Designing an antibody Fv against the NbdA GGDEF domain

The target is the GGDEF domain of the Pseudomonas aeruginosa cyclic di-GMP phosphodiesterase NbdA: KGLAVMFLDLDHFKRINDSLGHDSGDQLLKIVSERIRSVLRDSDVVARFAGDEFCVLADLTQDHEAHILSQRLMQKMKEPIALDGRTLVMTASVGVSLYPNDGEQCEELLKNAGLALHQSKACGRNNAQFFSR

The starting heavy chain (HC) and light chain (LC), each numbered sequentially, are: VH: QVQLVQSGAEVKKPGASVKVSCKGSGYTFTDYFMHWVRQAPGQRLEWIGEIYPRSGSTRYNQKFKGRVTLTVDISASTAYMELSSLRSEDTAVYYCARDLPWSDDSLIWGQGTLVTVSS VL: DVVMTQSPLSLPVTPGEPASISCRSSQSLVFSEGYSFLNWYLQKPGQSPQLLIYGASYRASGVPDRFSGSGSGTDFTLKISRVEAEDVGVYYCMQDLELPYTFGQGTKVEIK

All structures and effects on binding described here come from computation, not experiment.

Round 1. Would Y to N at LC position 58 strengthen the binder's grip? No, the predicted grip is probably weaker, so the starting design remains the parent, the design that receives the next substitution. LC Y58, in CDR-L2, rests against target H64, whereas the shorter asparagine makes no lasting contact. LC Y54 also loses its hydrogen bond to that histidine, which suggests that the ring at position 58 helps steady this patch.

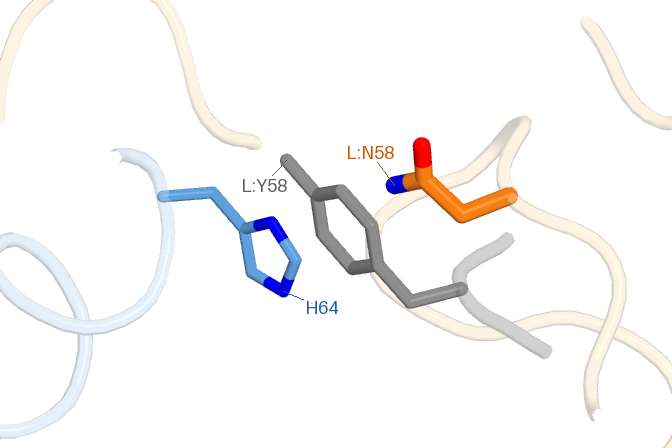
Y to N at LC position 58 beside target H64, with the old side chain gray, the new one orange and the target blue. Only one of the repeated predictions is pictured each time, with dashes for its possible hydrogen bonds; the text goes by what most predictions agree on, which may be fewer bonds.

Round 2. Is R to Q at HC position 54 harmful or helpful? Neither, the prediction suggests, and the parent stays. This CDR-H2 arginine forms a salt bridge with target D42. Glutamine instead hydrogen-bonds to that residue's backbone and lies against target R41, which may make up for the lost charge pair.

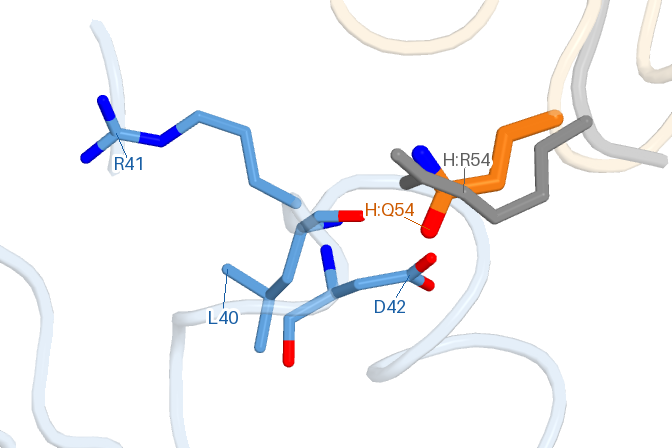
R to Q at HC position 54 with target L40, R41 and D42, the old binder overlaid on the new pose.

Round 3. Is Y to F at both HC position 52 and LC position 58 expected to enhance or reduce affinity? It is expected to reduce it greatly, and the pair is dropped. In the parent, HC Y52 hydrogen-bonds to the backbone of target R37 and touches target S38, while LC Y58 meets target H64. Phenylalanine keeps each ring but lacks the hydroxyl, and the variant cannot be placed reliably on the target. At least one hydroxyl seems to matter, though which is unclear.

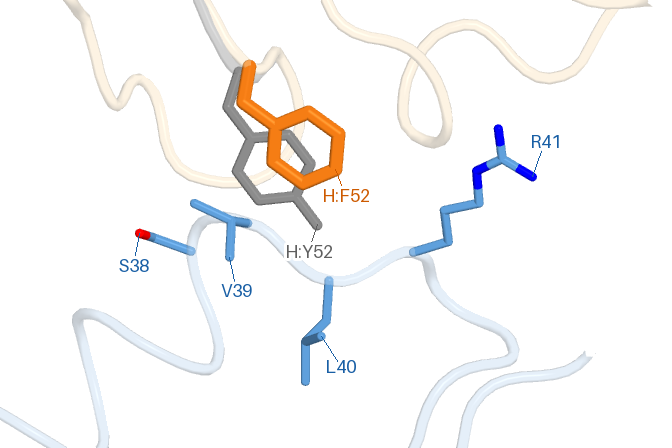
Y to F at HC position 52 with target S38 to R41, the old binder overlaid on the new pose.

Round 4. Would W to S at HC position 102, with F to Q at LC position 31, tighten the grip? No, modelled binding stays roughly where it was, and neither is kept. HC W102, in CDR-H3, covers target E65, I68 and L69 and hydrogen-bonds to the backbone of target V39, while serine only grazes I68. In CDR-L1, LC F31 lies against target M74, Q75 and K78; glutamine hydrogen-bonds to target S70 and meets Q71, M74 and A128. The binder also shifts, bringing HC S103 onto target H64, so new contacts may offset the missing tryptophan.

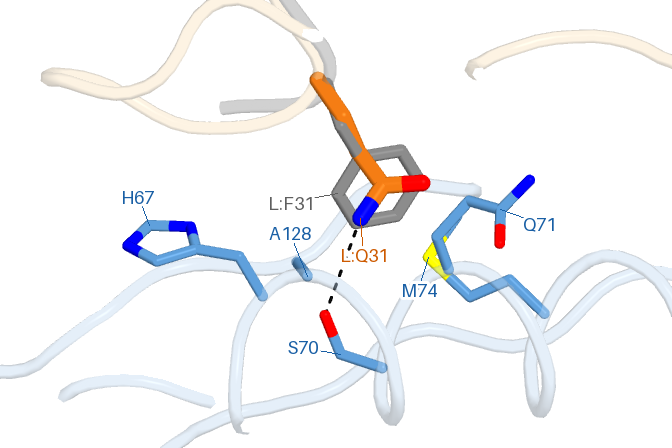
F to Q at LC position 31 with target S70, Q71, M74 and A128, the old binder overlaid on the new pose.

Round 5. Does F to Y at LC position 37 harm or help? It plainly harms predicted binding, so phenylalanine stays. The original ring sits against target Q71 and R72. Tyrosine meets target I68 and Q71 and hydrogen-bonds to the backbone of H67, while LC Y54 loses its bond to target H64. Accommodating the hydroxyl may cost more than its new bond returns.

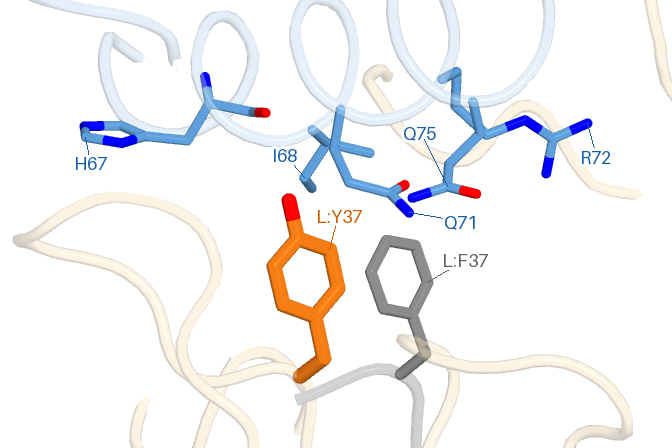
F to Y at LC position 37 with target H67, I68, Q71, R72 and Q75.

Round 6. Should S to L at LC position 32 raise or lower affinity? It is expected to do neither, and the parent is unchanged. Serine hydrogen-bonds to target Q71. Leucine bonds to it through the backbone and adds contact with target M74, but LC Y35 leaves target H67. Gain and loss appear to cancel.

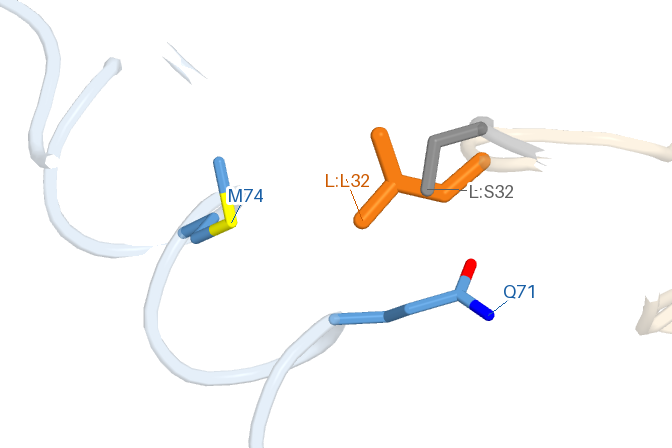
S to L at LC position 32 with target Q71 and M74.

Round 7. Would W to A at HC position 102 strengthen the hold on the target? No, the computed hold is far weaker, and alanine is rejected. No dependable binding pose emerges. A methyl group presumably cannot replace the indole's hydrogen bond or its coverage of target E65, I68 and L69. Serine, also small, is tolerated in round 4, but there it comes with a second substitution and a shifted pose.

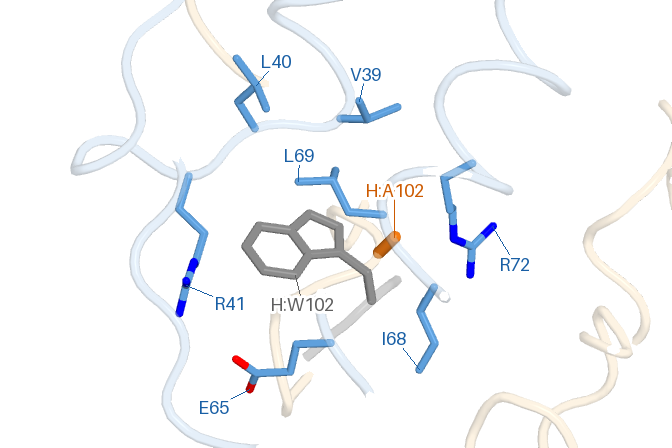
W to A at HC position 102 with target V39, E65, I68 and L69.

Round 8. Is D to Y at LC position 96 harmful or helpful? Apparently neither in the prediction, so aspartate remains. This CDR-L3 residue holds target R72 through a salt bridge and a backbone hydrogen bond, while tyrosine merely brushes target I68 and Q71. The bridge seems dispensable here, perhaps because HC R59 gains a hydrogen bond to target Q75 and HC W102 gains contact with target L40 and R41.

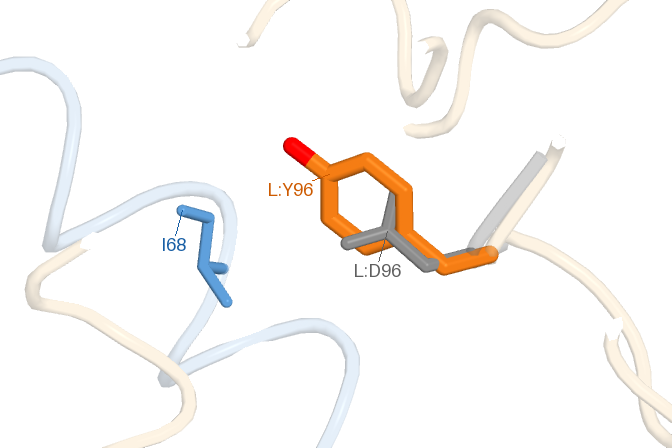
D to Y at LC position 96 with target I68, the old binder overlaid on the new pose.

Round 9. Is W to R at HC position 102 expected to be affinity-enhancing or affinity-reducing? It is expected to be plainly enhancing, and this design becomes the parent. Arginine gives up tryptophan's contacts with target V39 and I68, keeps those with E65 and L69, and forms a salt bridge with target D44. Elsewhere, HC D99 pairs with target R72, and HC D104 no longer sits near the like-charged target E65. A long stem with a positive tip seems to suit this partly acidic site, despite the nearby positive charge of target R41.

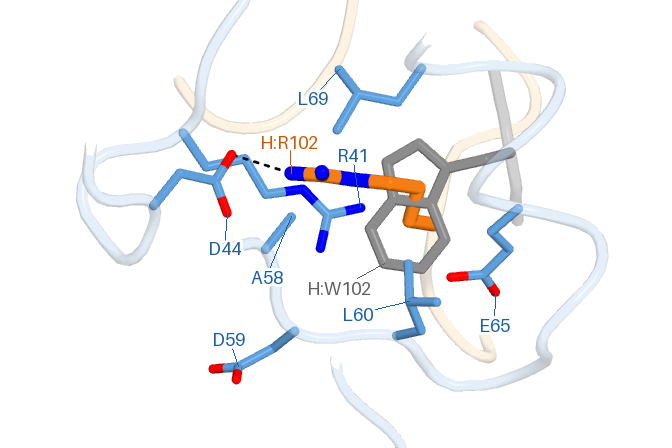
W to R at HC position 102 with target R41, D44, E65 and L69, the old binder overlaid on the new pose.

Round 10. Would R to Q at HC position 54, with R to A at HC position 102, improve the grip? No, predicted binding falls sharply, and both arginines stay. The substitutions remove the charges that pair with target D42 and D44, and the binder's placement becomes uncertain. Rounds 2 and 7 point toward alanine as the larger problem, although neither substitution is tested alone on this parent.

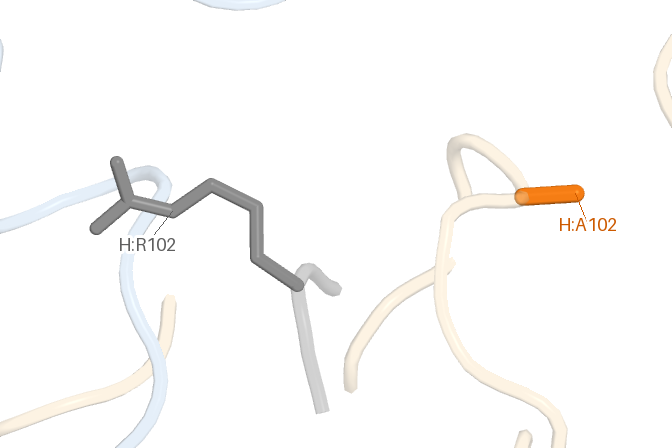
R to A at HC position 102, the old binder overlaid on the new pose, with no target residue near enough to draw.

Round 11. Does E to Q at LC position 33 hurt or help? Neither, as modelled, and it is not carried forward. Both side chains only skim target H67, so the charge at this CDR-L1 position probably matters little.

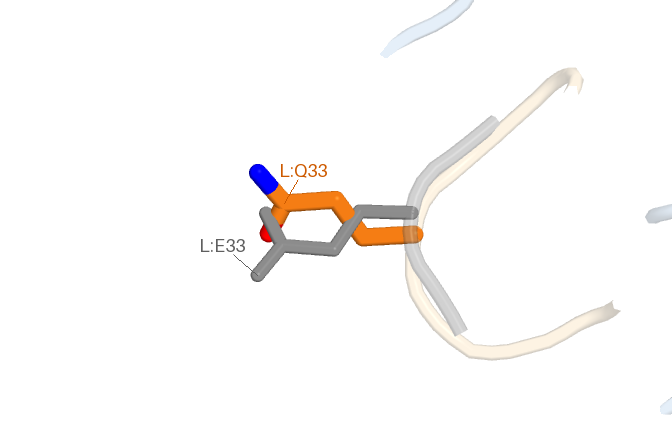
E to Q at LC position 33, with no target residue near enough to draw.

Round 12. Should F to Y at HC position 33, with F to D at LC position 31, enhance or reduce affinity? A clear reduction is expected, so the parent stands. In CDR-H1, HC F33 touches target V39 and R72, and tyrosine keeps only R72. LC F31 lies across target S70, Q71, M74 and A128 in this parent, whereas aspartate leaves them to hydrogen-bond with target H67. HC Y52 also loses contact with target S38 and L40. Reduced packing is a plausible cause, but the blame cannot be divided.

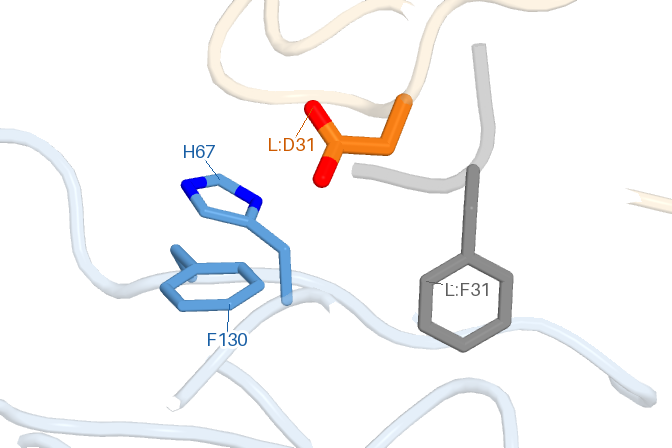
F to D at LC position 31 with target H67 and F130, the old binder overlaid on the new pose.

Round 13. Would R to F at HC position 102, with F to Y at LC position 31, strengthen binding? No, it is predicted to become much weaker, and both are discarded. Phenylalanine cannot form arginine's salt bridge with target D44, and tyrosine adds a hydroxyl to the ring facing target M74 and A128. Either could be responsible, and there is no trustworthy pose to settle the matter.

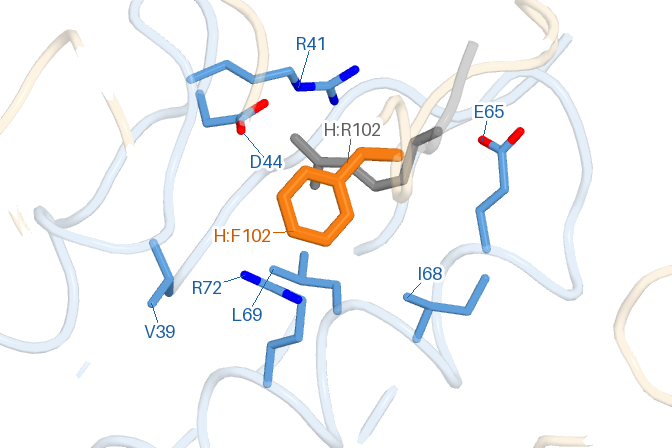
R to F at HC position 102 with target R41, D44, E65 and L69.

Round 14. Is L to D at HC position 107 harmful or helpful? Slightly helpful, according to the prediction, and aspartate joins the parent. Neither residue at this CDR-H3 position stays in touch with the target, so the contacts do not explain the gain.

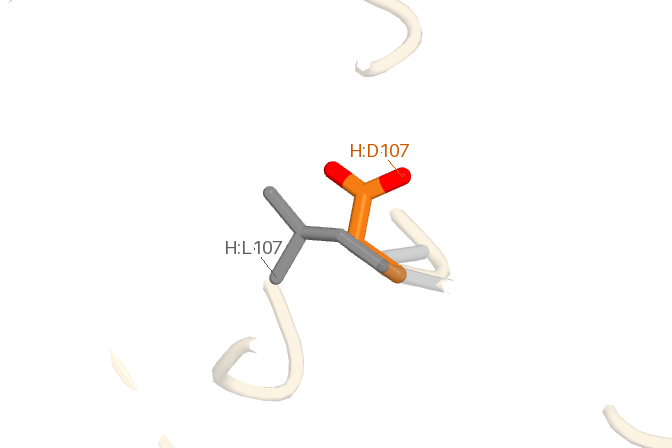
L to D at HC position 107, with no target residue near enough to draw.

Round 15. Are L to R at HC position 100 and P to L at HC position 101 together expected to raise or lower affinity? They are expected to raise it plainly, and both are kept. Position 100 has no persistent target contact before or after. Proline 101 only grazes target R41 and E65, whereas leucine nestles against target E65, I68 and L69 and hydrogen-bonds through its backbone to R41. HC R102 also gains hydrogen bonds to target R41 and the backbone of D59, although HC E50 loses a salt bridge with target R72. A freer backbone and a larger hydrophobic side chain may seat the loop better, but the credit belongs to the pair.

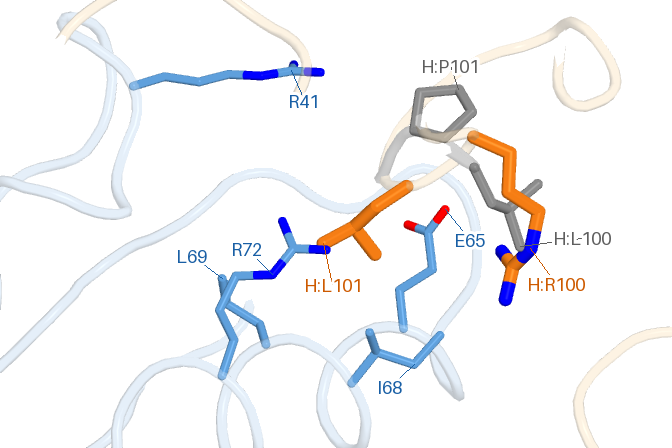
L to R at HC position 100 and P to L at HC position 101, with target R41, E65, I68, L69 and R72.

The best design overall carries HC R100, L101, R102 and D107, and is predicted to bind far better than the start, with a confidently modelled interface: VH: QVQLVQSGAEVKKPGASVKVSCKGSGYTFTDYFMHWVRQAPGQRLEWIGEIYPRSGSTRYNQKFKGRVTLTVDISASTAYMELSSLRSEDTAVYYCARDRLRSDDSDIWGQGTLVTVSS VL: DVVMTQSPLSLPVTPGEPASISCRSSQSLVFSEGYSFLNWYLQKPGQSPQLLIYGASYRASGVPDRFSGSGSGTDFTLKISRVEAEDVGVYYCMQDLELPYTFGQGTKVEIK

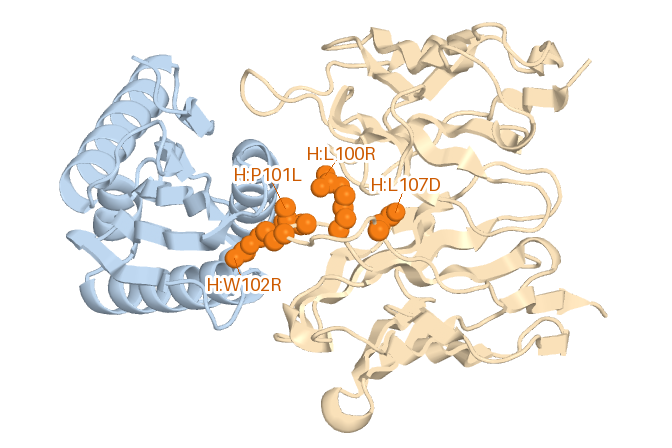
The whole final complex, with the target pale blue, the binder pale orange and side chains that differ from the start as orange spheres.

For this target, the predictions favor a CDR-H3 that combines charge pairing with hydrophobic contact. Arginine at HC position 102 reaches target D44, and aspartate at HC position 99 pairs with target R72. Leucine at HC position 101, introduced alongside HC R100, covers target I68 and L69. Aspartate at HC position 107 adds a small, unexplained benefit.

Around that loop, the favored design keeps its aromatic residues. HC F33 meets target V39 and R72, and HC Y52 follows target S38 to R41. LC F31 covers target M74 and A128, while LC Y35, F37, Y54 and Y58 line the target helix from H64 to Q71. HC position 54 and LC positions 32, 33 and 96 tolerate the single substitutions tried.

The predictions argue against alanine at HC position 102, tyrosine at LC position 37 and probably asparagine at LC position 58. They also disfavor three pairings: HC F52 with LC F58, HC Y33 with LC D31, and HC F102 with LC Y31.